# Tuning an antibody against a Pantoea LprI family lysozyme inhibitor

The target is a lysozyme inhibitor LprI family protein from Pantoea, possibly a single domain of it: MYGSQKKLGEQYAGIVVDTQRNWLKFRDGQCHLEAFAAKEGSNPYDFTTNLCIYRMDTERTAVLKLLPY

The starting antibody Fv, numbered sequentially along its heavy (H:) and light (L:) chains, with target residues left unprefixed: VH: QVQLQQPGAELVKPGASVKLSCKASGYIPLFYYMHWVKQRPGHGLEWIGEIEVSLGLANYNEKIQKKATLTADKSSSTAFMQLSSLTSEDSAVYYCARGLNIYALAVWGAGTTVTVSS VL: DILLTQSPAILSVSPGERVSFSCRASQSVGSDLHWYQQRTNGSPRLLIKYASTLASGIPSRFSGSGSGTDFTLSINSVESEDIANYYCQQDDSVPLTFGSGTKLEIK

All structures here are computed, and effects on binding are judged from those models rather than measured.

## 1. What comes of tyrosine in place of H:Phe31, asparagine in place of H:Ala58 and glycine in place of L:Asp91?

The trio is predicted to be neutral, so the starting design remains the incumbent. In CDR-H1, tyrosine keeps the phenylalanine's contacts with Trp23, Arg27, Asp57, Arg60 and Leu64 and adds a hydrogen bond to Thr61. In CDR-L3, glycine gives up a backbone hydrogen bond with Lys25, while H:58 stays marginal. Gain and loss may cancel.

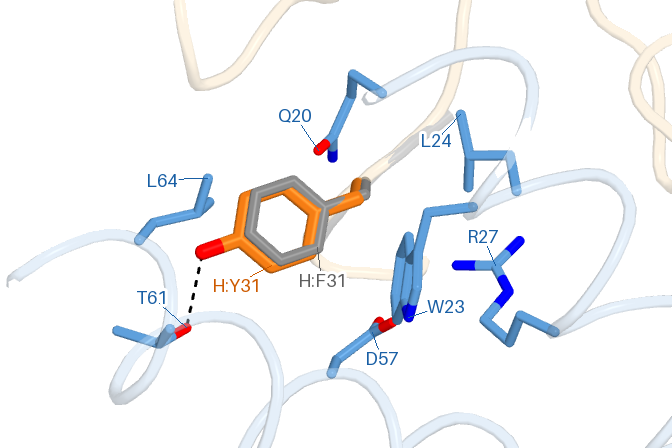
Tyrosine (orange) in place of H:Phe31 (gray), with target residues including Trp23, Thr61 and Leu64 in blue. Throughout, dashed lines are the polar contacts of just the one model drawn; the text follows the consensus of the predictions, so the two can differ.

## 2. How does isoleucine fare in place of H:Leu55?

This mutant is expected to be a weaker binder. The CDR-H2 leucine touches Gln20 and Leu64, but isoleucine, which branches nearer the backbone, reaches only Gln20. Other contacts shift too, and a new salt bridge from L:Asp91 to Lys25 evidently does not compensate.

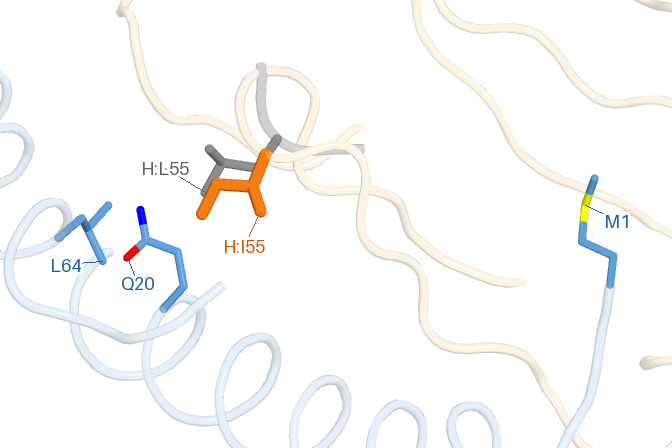
Isoleucine in place of H:Leu55, with Gln20 and Leu64.

## 3. What about phenylalanine in place of H:Tyr27, glutamine in place of H:Glu50 and asparagine in place of H:Tyr103?

Predicted affinity holds steady, and the incumbent stays. Uncharged glutamine forfeits the CDR-H2 salt bridge to Arg21. Meanwhile, the CDR-H1 phenylalanine touches Ile53 as well as Asn50, the CDR-H3 asparagine still meets Lys25, and H:Asn101 gains a hydrogen bond to Thr49. The additions may offset the lost bridge.

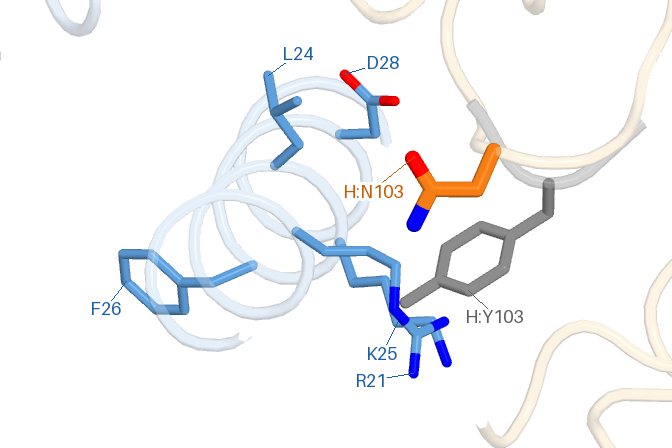
Asparagine in place of H:Tyr103, with Leu24, Lys25 and Asp28.

## 4. What follows from leucine in place of H:Pro29, phenylalanine in place of H:Leu30 and tyrosine in place of L:Leu96?

Together they are predicted to diminish binding. H:Leu29 settles against Ile53 and L:Tyr96 hydrogen-bonds to Arg21, but H:Phe30 loses the backbone hydrogen bond and close packing with Asp57. A bulky ring beside a removed proline may reshape CDR-H1, though no single substitution can be blamed.

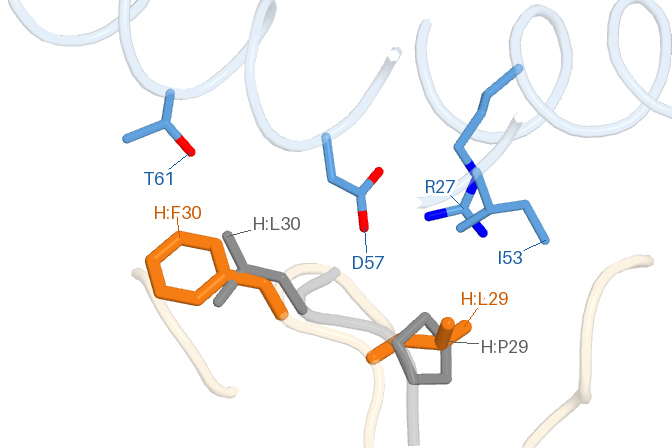
Leucine in place of H:Pro29 and phenylalanine in place of H:Leu30, with Ile53, Asp57 and Thr61.

## 5. Does histidine in place of H:Asn101 matter?

It is predicted to be neutral and is not kept. This CDR-H3 position trades contact with Asp28 for contact with Tyr45, apparently an even exchange.

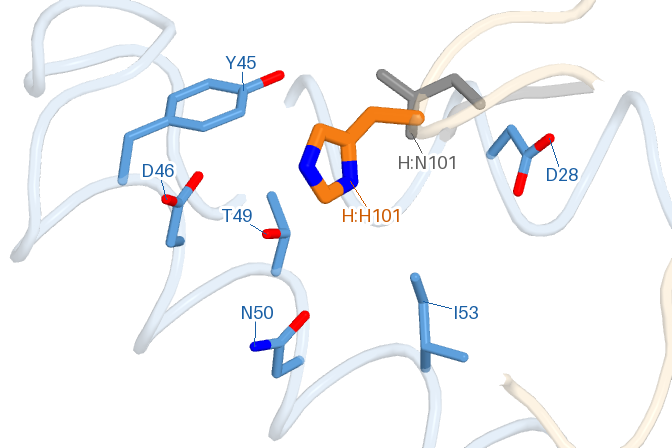
Histidine in place of H:Asn101, with Asp28 and Tyr45.

## 6. What happens with valine in place of H:Tyr27, asparagine in place of H:Leu30 and glutamine in place of H:Glu50?

The mutant is inferior by the score. H:Asn30 holds on to Asp57, but the small valine loses Asn50, the Arg21 salt bridge disappears, and so does the backbone hydrogen bond between H:Ile102 and Asp28. The same glutamine is tolerated in mutant 3, perhaps because new contacts there make up for it.

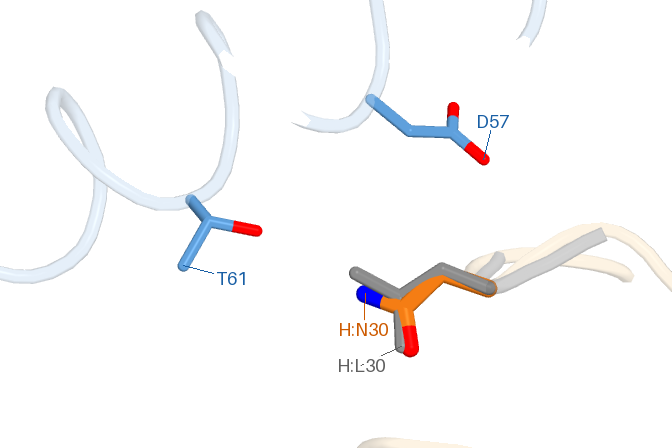
Asparagine in place of H:Leu30, with Asp57 and Thr61.

## 7. How does phenylalanine do in place of H:Tyr103?

Predicted affinity increases, and this mutant becomes the incumbent. The CDR-H3 ring keeps Lys25 and now also lies against Leu24, while H:Asn101 picks up Thr49. Without its hydroxyl, the ring probably sits more comfortably against the leucine and the lysine's hydrocarbon stem.

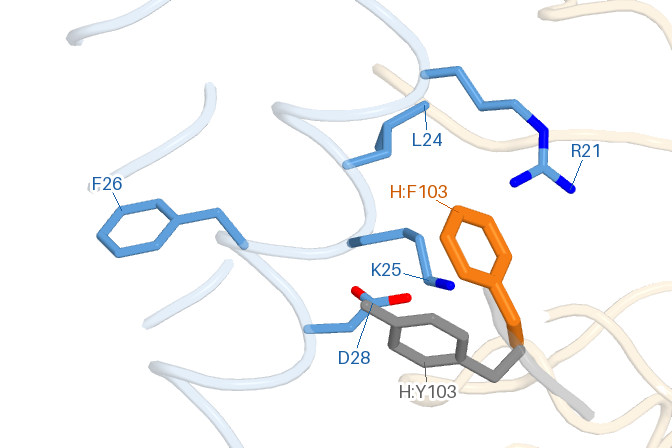
Phenylalanine in place of H:Tyr103, with Leu24 and Lys25.

## 8. What does arginine do in place of L:Ser56?

Predicted binding is essentially unchanged, so serine stays. From CDR-L2, serine only grazes the loop residues Glu40 and Gly41, whereas arginine contacts Gly41 and forms a salt bridge with Asp46. At the rim, such a pair may barely repay the water it displaces.

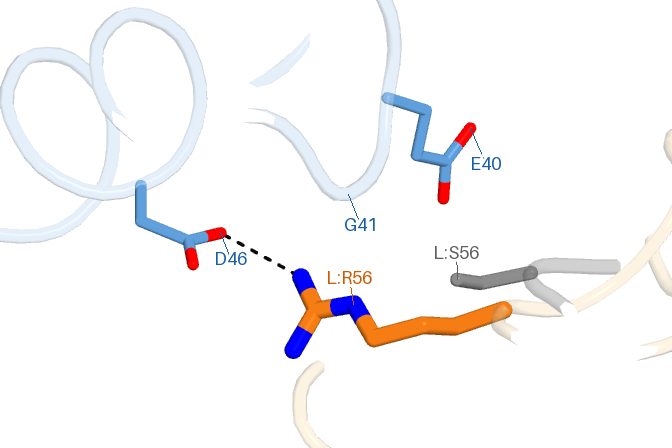
Arginine in place of L:Ser56, with Glu40, Gly41 and Asp46.

## 9. And lysine in place of H:Phe31?

The substitution is predicted to be deleterious. Lysine retains most of the ring's partners and adds hydrogen bonds with Thr61 and, through backbone, Asp57, yet it loses Leu64. A thin, charged chain probably fills the space between Trp23 and Leu64 less well than an aromatic ring.

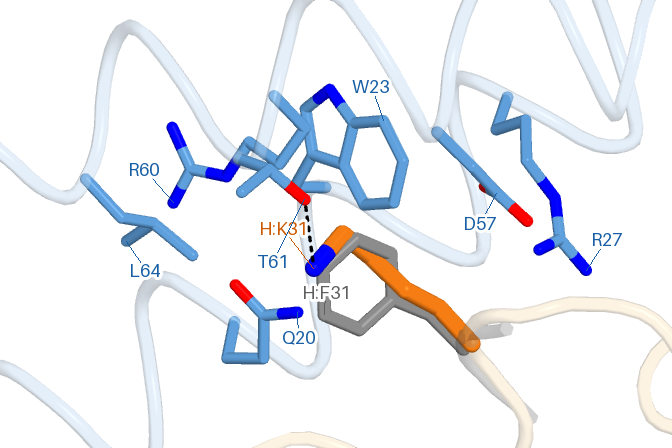
Lysine in place of H:Phe31, with Trp23, Asp57, Thr61 and Leu64.

## 10. What results from asparagine in place of H:Leu30, tyrosine in place of H:Phe31 and serine in place of H:Glu50?

Predicted affinity decreases. Both CDR-H1 positions keep their contacts, and the tyrosine again bonds to Thr61. Serine, short and uncharged, loses Arg21 altogether. That salt bridge is the most visible casualty, but H:Asn30 also appears in mutant 6 and may share the cost.

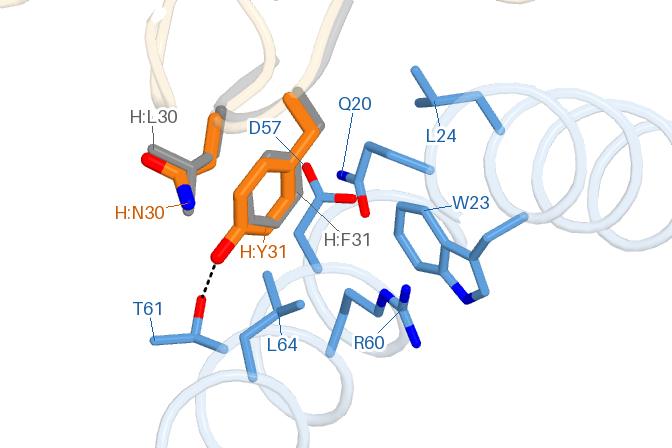
Asparagine in place of H:Leu30 and tyrosine in place of H:Phe31, with Trp23, Asp57 and Thr61.

## 11. What is the effect of phenylalanine in place of H:Tyr33?

It is predicted to boost binding and joins H:Phe103 in the new incumbent. This CDR-H1 ring keeps Arg21 and Leu24 and adds Val17. Nearby, H:Glu52 takes over contact with Gln20 from H:Leu57, which meets Val16. As at H:103, shedding a hydroxyl seems to suit the nonpolar side chains of this helix.

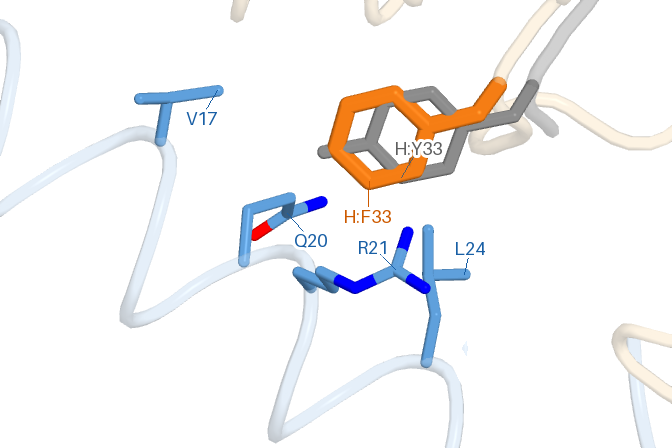
Phenylalanine in place of H:Tyr33, with Val17, Arg21 and Leu24.

## 12. Does lysine in place of H:Leu30 change anything?

The mutant is level with the incumbent by the score and is set aside. Lysine preserves the packing and backbone hydrogen bond with Asp57, and its extra hydrogen bond to Thr61 seems to add little.

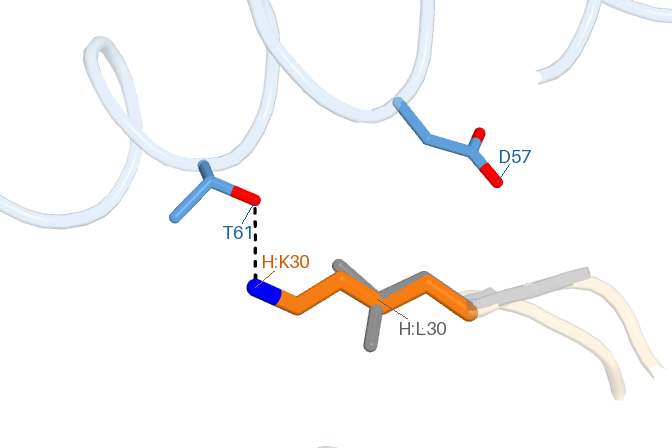
Lysine in place of H:Leu30, with Asp57 and Thr61.

## 13. How about leucine in place of H:Tyr32?

A weaker binder is expected. Both residues merely brush Leu24, so the contacts do not explain the result. The tyrosine may support the shape of CDR-H1 between H:Phe31 and H:Phe33.

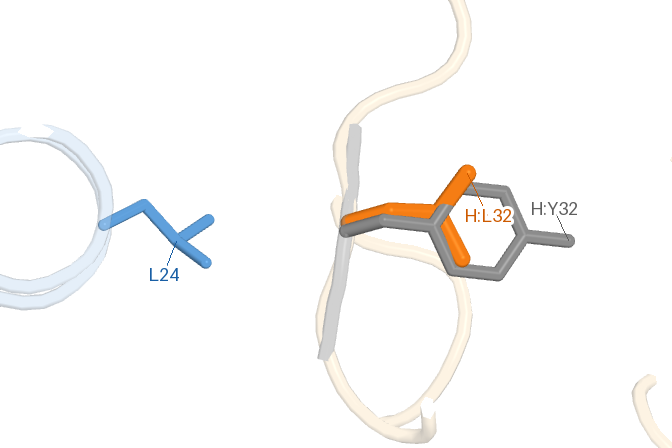
Leucine in place of H:Tyr32, with Leu24.

## 14. What comes of valine in place of H:Tyr32, leucine in place of H:Phe33 and isoleucine in place of H:Glu52?

Predicted affinity decreases sharply. H:Val32 makes no lasting contact and H:Leu33 loses Val17. H:Ile52 still meets Gln20, but H:Leu55 no longer does. Despite new contacts with Asp18, Ile53 and Asp57, removing adjacent rings may undermine CDR-H1, although the three effects cannot be separated.

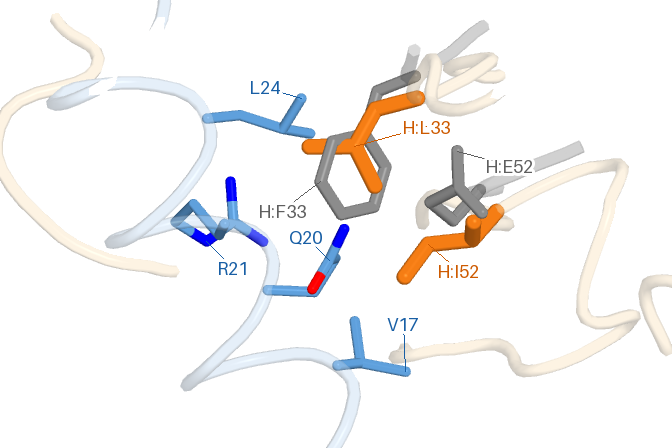
Leucine in place of H:Phe33 and isoleucine in place of H:Glu52, with Val17, Gln20, Arg21 and Leu24.

## 15. What about lysine in place of H:Leu30, glycine in place of H:Ile102 and serine in place of H:Ala104?

The combination is predicted to be beneficial, and all three enter the incumbent. Lysine again reaches Thr61, glycine keeps the backbone hydrogen bond with Asp28, and neither residue at H:104 makes a lasting contact. H:Phe31 gains a backbone hydrogen bond with Asp57, and H:Phe33 adds Gln20. Since lysine alone is neutral, the CDR-H3 substitutions probably contribute, perhaps by letting the loops settle closer.

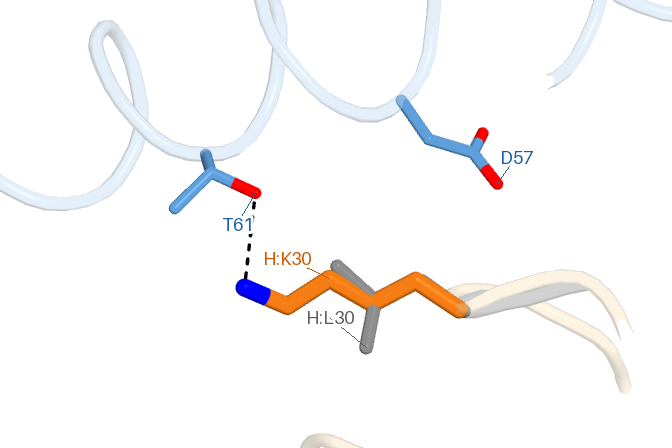
Lysine in place of H:Leu30, with Asp57 and Thr61.

## 16. How does isoleucine fare in place of H:Leu57?

It is inferior by the score. Either CDR-H2 side chain covers Val16 and Val17, but with isoleucine, H:Phe33 loses Gln20 while H:Leu55 regains Leu64. The altered branching may nudge neighboring residues, though the contacts offer only a partial explanation.

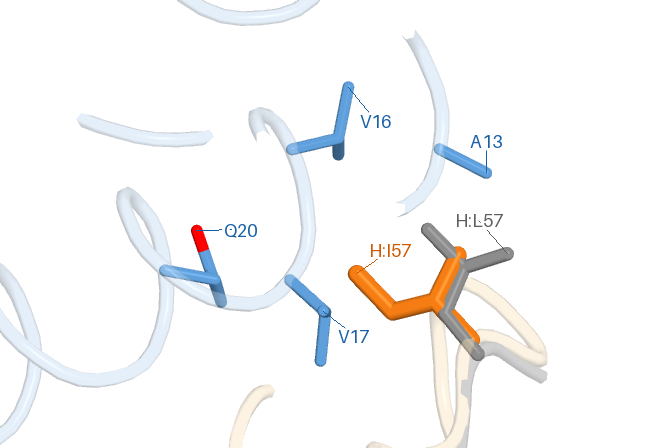
Isoleucine in place of H:Leu57, with Val16, Val17 and Gln20.

## 17. What does glutamate do in place of H:Tyr32?

It is predicted to be strongly deleterious. Glutamate forms a salt bridge with Arg27 that tyrosine cannot, but H:Phe31 loses its backbone hydrogen bond with Asp57. Together with mutants 13 and 14, this suggests that the ring's support of the loop outweighs a new charge pair.

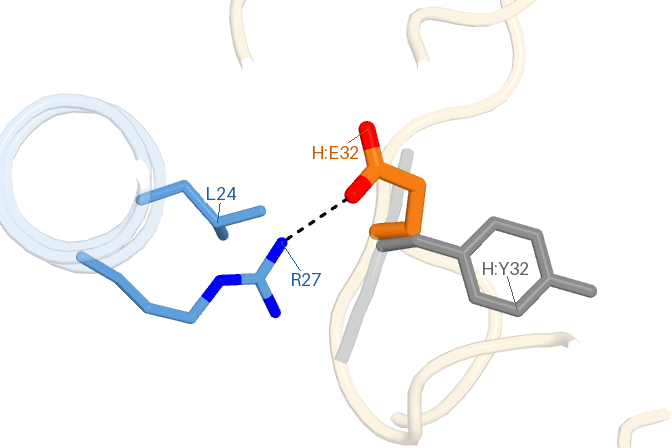
Glutamate in place of H:Tyr32, with Leu24 and Arg27.

## Which design comes out on top?

Mutant 15 does, carrying H:Lys30, H:Phe33, H:Gly102, H:Phe103 and H:Ser104. Its interface is modelled with confidence, and it is expected to be a far stronger binder than the starting design.

Its sequence is: VH: QVQLQQPGAELVKPGASVKLSCKASGYIPKFYFMHWVKQRPGHGLEWIGEIEVSLGLANYNEKIQKKATLTADKSSSTAFMQLSSLTSEDSAVYYCARGLNGFSLAVWGAGTTVTVSS VL: DILLTQSPAILSVSPGERVSFSCRASQSVGSDLHWYQQRTNGSPRLLIKYASTLASGIPSRFSGSGSGTDFTLSINSVESEDIANYYCQQDDSVPLTFGSGTKLEIK

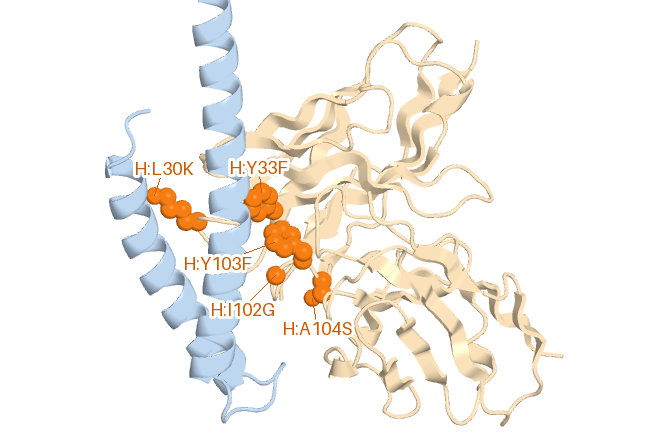
The final complex, with the target in pale blue, the binder in pale orange and side chains that differ from the start as orange spheres.

## What does this target want from a binder?

The predictions favor aromatic rings against its helices: phenylalanine over tyrosine at H:33 and H:103, around Val17, Arg21, Leu24 and Lys25, and a ring at H:31 between Trp23 and Leu64. They favor leucine over isoleucine at H:55 and H:57, beside Gln20, Val16 and Val17, and tyrosine at H:32 despite its slight contact.

Around this core, the favored design pairs H:Glu50 with Arg21 and L:Lys49 with Glu40, and sets H:Tyr27 against Asn50. Backbone hydrogen bonds link H:30 and H:31 to Asp57 and H:102 to Asp28, where glycine suffices.

The models argue against giving up the CDR-H1 rings, whether for aliphatic or charged side chains, and against counting on an extra polar contact: the added bonds to Thr61, Asp46 and Arg27 bring no predicted gain by themselves.